User: The target is thiol-disulfide isomerase and thioredoxin from Aeropyrum camini.

Target sequence: MDGRMTKIVTAKDVKDVLRELDSSKKVVIDFWSPYCKPCEIIDKILLQLIESGECKDMTIIKVNAVETPEAILTFSVLGLPTLILYEDGKEKARFYGAKDVEEIKEMLKC

Starting antibody Fv, numbered sequentially along each chain: VH: EVKLVESGGGLVKPGGSLKLSCTASGITLKYYAMSWVRQIPEKRLEWVASIKINGRTYYPDSVKGRFTISRDNVRNILYLQMSSLRSEDTALYYCARLTNDAYWGQGTLVTVSS VL: DIVMTQAAFSNPVTLGTSASISCRSTKSVYSFLGTIFLYWYLQKPGQSPQLLIYQGSKRASGVPDRFSSSGSGTDFTLRISRVEAEDVGVYYCAQLSVRSDTFGGGTKLEIK

Computed backbone of the complex, before any changes:
């Protein structure tokens, strides 16, 4: 029985993000917007890595920056796309801008 | 109910140091960007320090190098270490969360005088 | 650095009438994806500041709808319809950004 899962959560406000930071060991915060073409590429790469099994045992929290602008100030987000890796409630890495699959795998420690 | 209570203000001579504390209840400080804002009596509010959720800190040029914001996540206390104090640092110092939902303490007075 | 400018006093108003408080900045207030990070705070006599308006035009919890904010770029106005005695105090505009926060000088609302 495989108890390892990666889940994808869509945040409706910043408190949803904070709740996951409290309850999950490995969290990836994915800041995006509908107007961000490079964000689509990042999201496809993330989904590919999850479906292939290369990235496991993490929570991916999608944050629409248009709908949750408080998160921009809270997490010091300067632009899109931005990925932020948290482990045990602490920020470990962040990437801004277009990234390829290998860069994302290295960041996420997959 | 959220409460922010500042302490550690007082009279200090120019060039001296003080450490302000802000004790928080009803809010867990490590999850928010927190700030210190000062107010000279009958005058404007001036932002002097922020600490972001990831621990990064920011200061205006007027206090950069002299003030350090920090927090103790275990005790839920926000700090402002002030050094090389000048007369223009005389003000009421507020601990605050500035964004919504916003919270401000009552302030602690720092007087820098010969 | 951005400078936020307000007149020190509003024109005195009669209770029940409207007041407007202007805030001007030396450069465009920080914005991101259509959100303007312009904020308004009220400091009532003897009290700490309290948030009225966030992110340009959104009212904070418990703030009545007679408070509204409009503007863009460098010119912003807080409007108070049907002014009440409890509205007395100093109104501050502010820009909050990733790296810094800047307050205006404050405008004292006066009642005739």
């Amino acid at each position: 029985m495989d108890g390892r899962m990666t889940k994808i959560v869509t945040a409706k406000d910043v408190k949803d993000v904070l709740r996951e930071l409290d309850s999950s060991k490995k969290v990836v915060i994915d800041f995006w917007s509908p107007y961000c073409k490079p964000c689509e590429i990042i999201d496809k790469i993330l989904l590919q890595l999850i479906e292939s099994g290369e990235c496991k045992d993490m929570t991916i929290i999608k944050v629409n920056a248009v709908e949750t602008p408080e998160a921009i100030l809270t997490f010091s987000v300067l632009g899109l796309p931005t990925l932020i890796l948290y482990e045990d409630g602490k920020e470990k890495a962040r990437f801004y801008g277009a990234k390829d699959v290998e860069e994302i795998k290295e960041m996420l420690k997959c | 109910e959220v409460k922010l209570v500042e302490s550690g203000g007082g009279l200090v001579k120019p060039g001296g140091s003080l450490k302000l504390s802000c004790t928080a209840s009803g809010i867990t400080l490590k999850y928010y960007a927190m700030s210190w804002v000062r107010q000279i009596p009958e005058k404007r509010l001036e932002w002097v320090a922020s600490i972001k959720i990831n621990g990064r800190t920011y200061y205006p040029d007027s206090v950069k190098g002299r003030f350090t914001i920090s927090r103790d996540n275990v005790r839920n206390i926000l700090y402002l270490q002030m050094s090389s104090l000048r007369s223009e640092d005389t003000a009421l110092y507020y601990c605050a969360r500035l964004t919504n939902d916003a919270y401000w303490g009552q302030g602690t007075l720092v007087t820098v005088s010969s | 650095d951005i400078v936020m400018t307000q007149a020190a006093f509003s024109n005195p108003v009669t209770l029940g009438t409207s007041a407007s408080i202007s805030c001007r900045s030396t450069k465009s207030v920080y914005s991101f994806l259509g959100t303007i990070f312009l904020y308004w705070y009220l400091q009532k006599p003897g009290q700490s500041p309290q948030l009225l308006i966030y992110q340009g035009s959104k009212r904070a919890s418990g703030v009545p709808d007679r408070f509204s904010s409009s503007g863009s770029g460098t010119d912003f106005t807080l409007r108070i319809s049907r002014v009440e005695a409890e509205d007395v105090g100093v109104y501050y505009c502010a820009q909050l950004s990733v790296r810094s926060d800047t307050f205006g000088g404050g405008t004292k609302l006066e009642i005739k």

Reply: All structures and outcomes here come from computation, not from experimental measurement.

User: Light-chain Phe32 rests against target Ile72, Gly79 and Leu80, and light-chain Phe37 against target Pro69 and Leu73. Is a design with Phe32 to Tyr and Phe37 to Leu predicted to be the better binder?

Reply: No, predicted far worse, so the starting antibody remains the working design. No reliable binding pose emerges, so contacts cannot explain the loss.

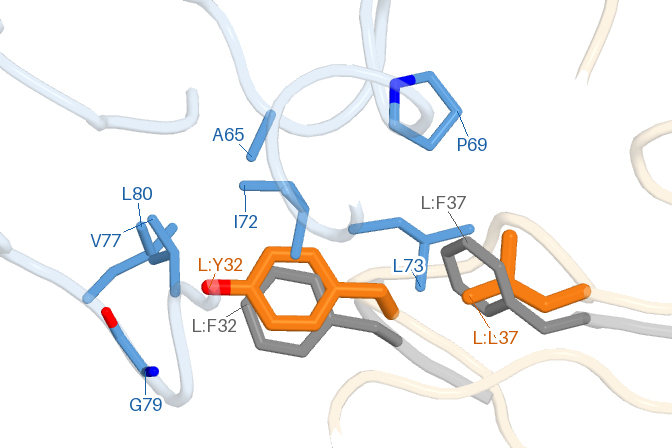
Light-chain Phe32 to Tyr and Phe37 to Leu, old side chains gray and new ones orange, with target Pro69, Ile72, Leu73 and Leu80 in blue. Only one of the repeated predictions is pictured each time, with dashes for its possible hydrogen bonds; the discussion ignores those that don't recur across predictions.

User: Heavy-chain Asp101 forms a salt bridge with target Lys15. Gain, loss or no change from Asp101 to Gln, together with light-chain Phe37 to Leu again?

Reply: A predicted loss. Gln101 has no stable partner, and Leu37 only grazes target Pro69 and Leu73. Heavy-chain Arg56 and Thr99 gain contacts, but these apparently cannot replace the charge pair and aromatic packing.

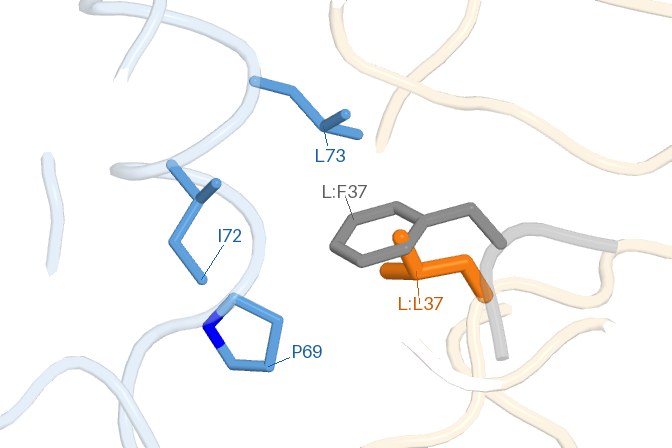
Light-chain Phe37 to Leu, with target Pro69, Ile72 and Leu73.

User: Heavy-chain Thr99 skims target Glu70 and Leu73, and heavy-chain Asn100 hardly reaches Glu70. Are Thr99 to Leu and Asn100 to Ser likely to make the antibody stickier?

Reply: Yes, it is predicted to be stickier, and this becomes the working design. Leu99 packs against Glu70 and Leu73, while Ser100 hydrogen-bonds to Glu70 through both backbone and side chain. Heavy-chain Lys52 and light-chain Tyr30 also engage Leu73. The closer fit seems to outweigh a lost salt bridge from heavy-chain Arg97 to Glu70.

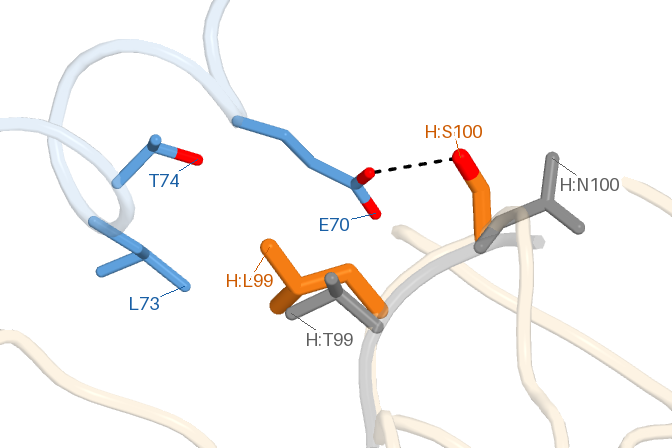
Heavy-chain Thr99 to Leu and Asn100 to Ser, with target Glu70, Leu73 and Thr74.

User: Heavy-chain Tyr31 lies against target Leu18 and Asp22, hydrogen-bonding to the latter, and light-chain Ser97 brushes target Leu73. Does predicted binding survive Tyr31 to Asp and Ser97 to Ala intact?

Reply: Yes, and it improves, so both mutations are kept. Asp31 still touches Leu18 but trades the hydrogen bond for a like charge near Asp22, and Ala97 remains marginal. These contacts do not explain the gain.

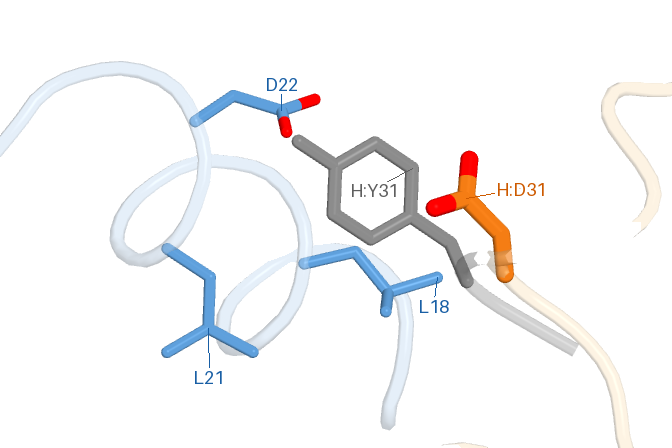
Heavy-chain Tyr31 to Asp, with target Leu18, Leu21 and Asp22.

User: Light-chain Tyr39 and Gln55 both hydrogen-bond to target Glu70 in the working design. True or false: Tyr39 to Lys with Gln55 to Asn would favor binding.

Reply: False; the pair is predicted to disfavor it strongly. Despite its opposite charge, Lys39 makes no lasting contact with Glu70, and the shorter Asn55 scarcely reaches it. Hydrogen-bond geometry probably matters more here than charge alone.

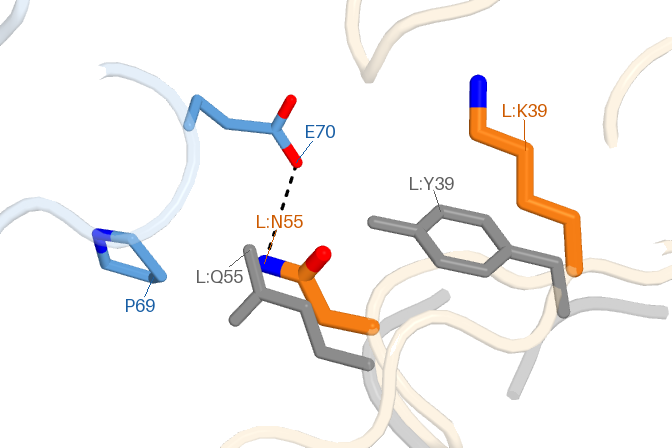
Light-chain Tyr39 to Lys and Gln55 to Asn, with target Pro69 and Glu70.

User: Heavy-chain Asn54 hydrogen-bonds to target Glu91, and light-chain Ala97 grazes target Leu73. Is a design with Asn54 to Lys and Ala97 to Gly predicted to bind better?

Reply: No, predicted much worse. Lys54 leaves Glu91 and merely brushes target Tyr86. Gly97 stays marginal, and heavy-chain Leu99 loses its packing against Leu73. The missing hydrogen bond, a loop loosened by glycine, or both could be responsible.

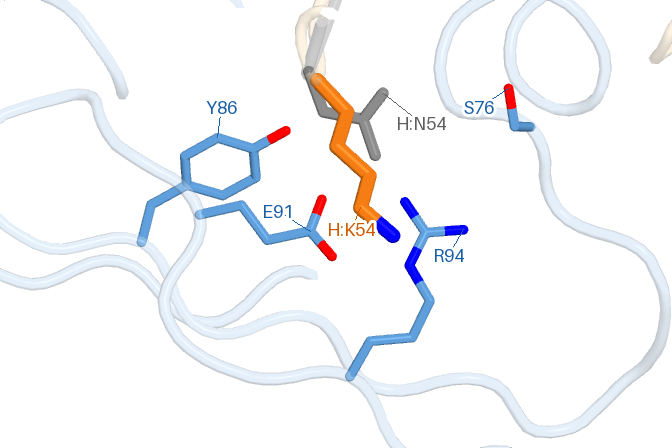
Heavy-chain Asn54 to Lys, with target Tyr86, Glu91 and Arg94.

User: Heavy-chain Arg56 sits against the similarly charged target Arg94, and heavy-chain Ser100 bonds to target Glu70. Gain, loss or no change from Arg56 to Asn with Ser100 to Trp?

Reply: A computed loss. Asn56 has no steady partner, and Trp100 presses against target Val14 and Glu70 without serine's hydrogen bonds. Neighboring contacts with Glu70 also disappear, suggesting that the bulky ring costs more than any relief from charge repulsion is worth.

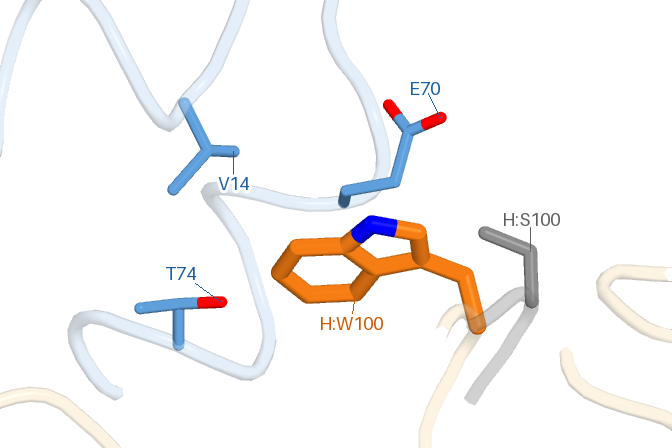
Heavy-chain Ser100 to Trp, with target Val14, Glu70 and Thr74.

User: Heavy-chain Ala33 hardly reaches target Thr74, and heavy-chain Arg56 still adjoins target Arg94. Are Ala33 to Leu and Arg56 to Ser likely to make the antibody stickier?

Reply: Yes, it is expected to be stickier, and both join the working design. Leu33 takes over from heavy-chain Leu99 against target Leu73, while Ser56 makes no stable contact and light-chain Gln55 loses its bond to target Glu70. The new hydrophobic contact, reduced repulsion, or both may help.

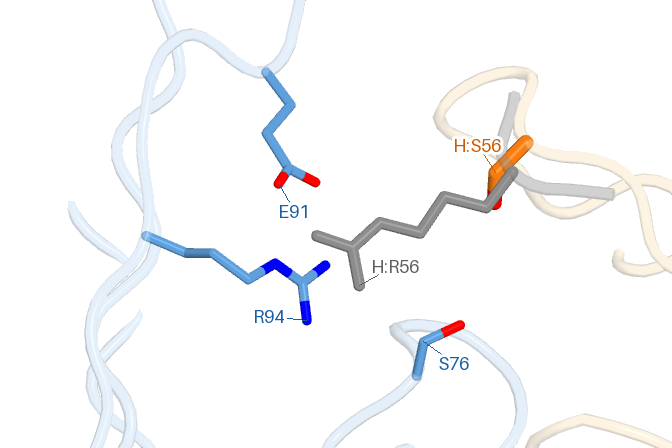
Heavy-chain Arg56 to Ser, with target Ser76, Glu91 and Arg94.

User: Heavy-chain Leu99 now rests on target Glu70, and light-chain Leu96 skims target Leu73. Does binding survive Leu99 to Phe and Leu96 to Tyr intact?

Reply: No, it is predicted to weaken sharply. Phe99 reaches both Glu70 and Leu73, but heavy-chain Leu33 loses Leu73, and Tyr96 gains nothing. The larger rings may crowd this patch.

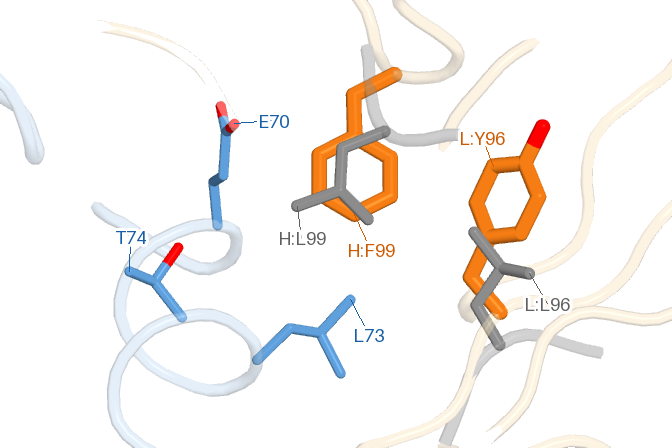
Heavy-chain Leu99 to Phe and light-chain Leu96 to Tyr, with target Glu70, Leu73 and Thr74.

User: Heavy-chain Asp31 touches target Leu18 near Asp22, and heavy-chain Leu99 touches target Glu70. True or false: Asp31 to Trp with Leu99 to Asn would favor binding.

Reply: False; modelled binding weakens. Trp31 covers target Leu18, Leu21 and Asp22, and Asn99 still meets Glu70. However, heavy-chain Lys30 loses a salt bridge to Asp22, and heavy-chain Ser100 its backbone bond to Glu70. Those losses may outweigh the extra packing and new salt bridges elsewhere.

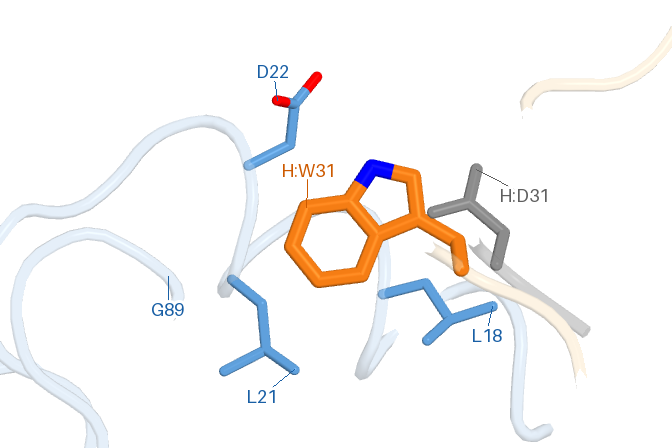
Heavy-chain Asp31 to Trp, with target Leu18, Leu21 and Asp22.

User: Heavy-chain Lys52 hydrogen-bonds to the backbone of target Leu73, and heavy-chain Ile53 lies against target Thr74 and Phe75. Is a design with Lys52 to Ala and Ile53 to Val predicted to bind better?

Reply: No, predicted worse. Ala52 cannot make that bond, and Val53 keeps Thr74 but loses Phe75. Side-chain reach seems to matter, even with a new hydrogen bond from heavy-chain Tyr58 to target Ser76.

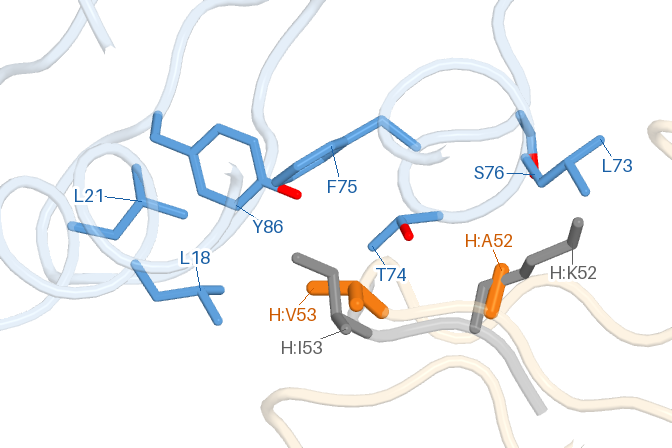
Heavy-chain Lys52 to Ala and Ile53 to Val, with target Leu73, Thr74, Phe75 and Ser76.

User: Heavy-chain Leu99 and Ser100 hold target Glu70 by packing and hydrogen bonds, respectively. Gain, loss or no change from mutating both to Asn?

Reply: A large predicted loss. Asn99 makes only glancing contact. Asn100 bonds to Glu70, but the backbone bond disappears, as does the one from light-chain Tyr39. Polar groups alone apparently cannot reproduce the fit.

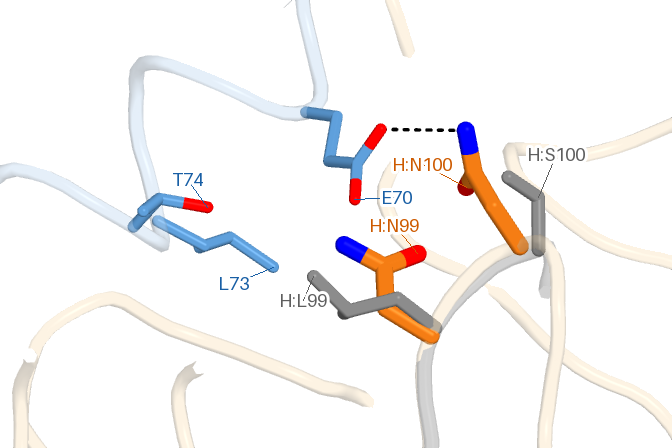
Heavy-chain Leu99 to Asn and Ser100 to Asn, with target Glu70, Leu73 and Thr74.

User: Heavy-chain Leu99 leans on target Glu70, and light-chain Tyr39 bonds to it. Are Leu99 to Val and Tyr39 to Phe likely to make the antibody stickier?

Reply: No, it is expected to be less sticky. Val99 keeps its contact, but Phe39 lacks the bonding hydroxyl, and heavy-chain Ser100 loses its backbone bond. The thinner network around Glu70 is a plausible cause.

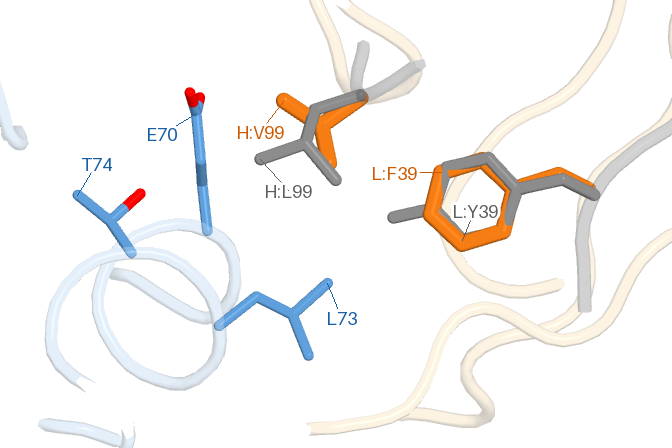
Heavy-chain Leu99 to Val and light-chain Tyr39 to Phe, with target Glu70, Leu73 and Thr74.

User: Heavy-chain Asp31 contacts target Leu18, and light-chain Phe32 covers target Ile72, Gly79 and Leu80. Does binding survive Asp31 to Tyr and Phe32 to Asn intact?

Reply: No, it is predicted to weaken. Tyr31 regains its bond to target Asp22, while heavy-chain Lys30 loses its salt bridge there. Asn32 bonds to the backbone of target Leu78, probably a poor exchange for an aromatic ring on a hydrophobic patch.

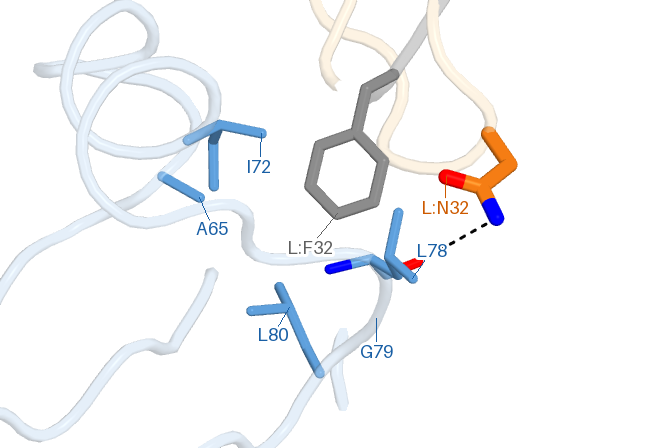
Light-chain Phe32 to Asn, with target Ile72, Leu78, Gly79 and Leu80.

User: Light-chain Leu33 nestles against target Ala65 and Val66, and light-chain Tyr54, in the framework, brushes target Glu70. True or false: Leu33 to Asn with Tyr54 to Asp would favor binding.

Reply: False; computed binding is far weaker. Asn33 instead bonds to target Ser33 and touches target Leu80. Asp54 has no stable partner, and heavy-chain Ser100 loses its bonds to Glu70. Lost hydrophobic packing and an added negative charge near Glu70 could each contribute.

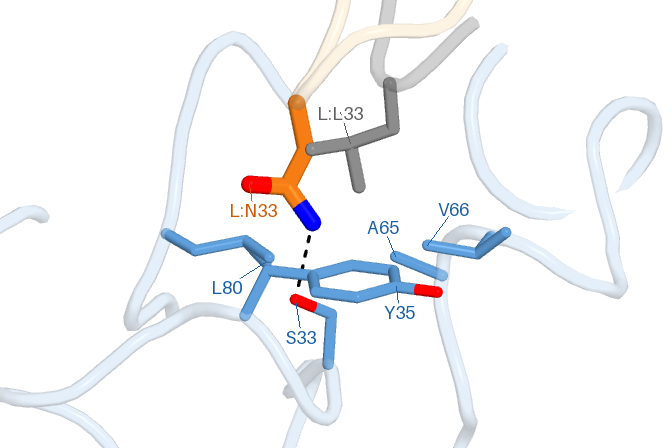
Light-chain Leu33 to Asn, with target Ser33, Ala65, Val66 and Leu80.

User: Heavy-chain Ser100 bonds to target Glu70, and light-chain Tyr30 rests on target Leu73. Is a design with Ser100 to Asp and Tyr30 to Leu predicted to bind better?

Reply: No, predicted far worse. Asp100 puts a negative charge against Glu70, light-chain Tyr39 loses its bond there, and Leu30 has no steady contact. Repulsion and lost aromatic packing are likely contributors.

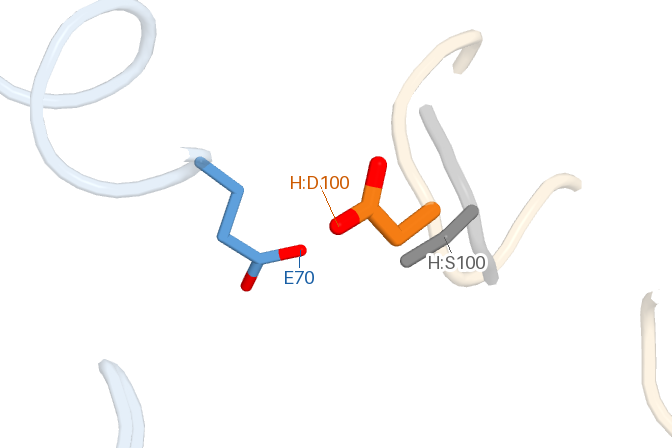
Heavy-chain Ser100 to Asp, with target Glu70.

User: Which design is best overall?

Reply: The working design, with heavy-chain Tyr31 to Asp, Ala33 to Leu, Arg56 to Ser, Thr99 to Leu and Asn100 to Ser, plus light-chain Ser97 to Ala. It is predicted to bind far better than the start, with a confidently modelled interface.

Its sequence: VH: EVKLVESGGGLVKPGGSLKLSCTASGITLKDYLMSWVRQIPEKRLEWVASIKINGSTYYPDSVKGRFTISRDNVRNILYLQMSSLRSEDTALYYCARLLSDAYWGQGTLVTVSS VL: DIVMTQAAFSNPVTLGTSASISCRSTKSVYSFLGTIFLYWYLQKPGQSPQLLIYQGSKRASGVPDRFSSSGSGTDFTLRISRVEAEDVGVYYCAQLAVRSDTFGGGTKLEIK

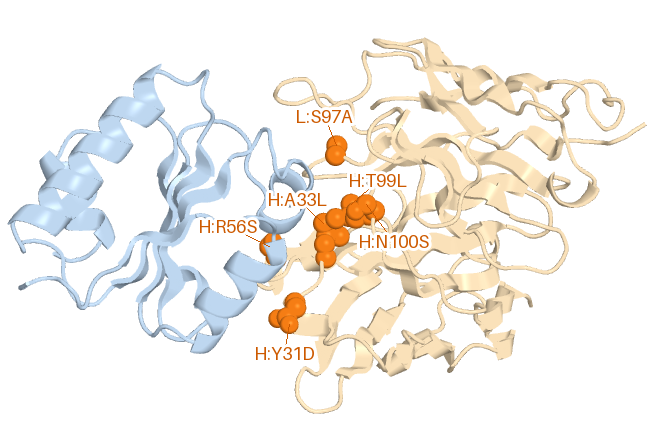
The final complex, target pale blue and antibody pale orange, with mutated side chains as orange spheres.

User: What does this target want from a binder?

Reply: Because the mutations come in pairs, individual preferences are inferences. The predictions favor neutral hydrogen-bond donors around target Glu70, from heavy-chain Ser100 and light-chain Tyr39, with heavy-chain Leu99 packed alongside.

They also favor hydrophobic cover from target Ala65 to Leu80: aromatic rings at light-chain 30, 32 and 37, leucine at position 33 of both antibody chains, and isoleucine at heavy-chain 53. Heavy-chain Lys30, Lys52 and Asn54 supply polar anchors to target Asp22, the Leu73 backbone and Glu91, respectively.

Designs fare worse with aromatic bulk at heavy-chain 31, 99 or 100, added acidic residues near target Glu70, or polar replacements on the hydrophobic patch. A positive charge facing target Arg94 may also be worth avoiding.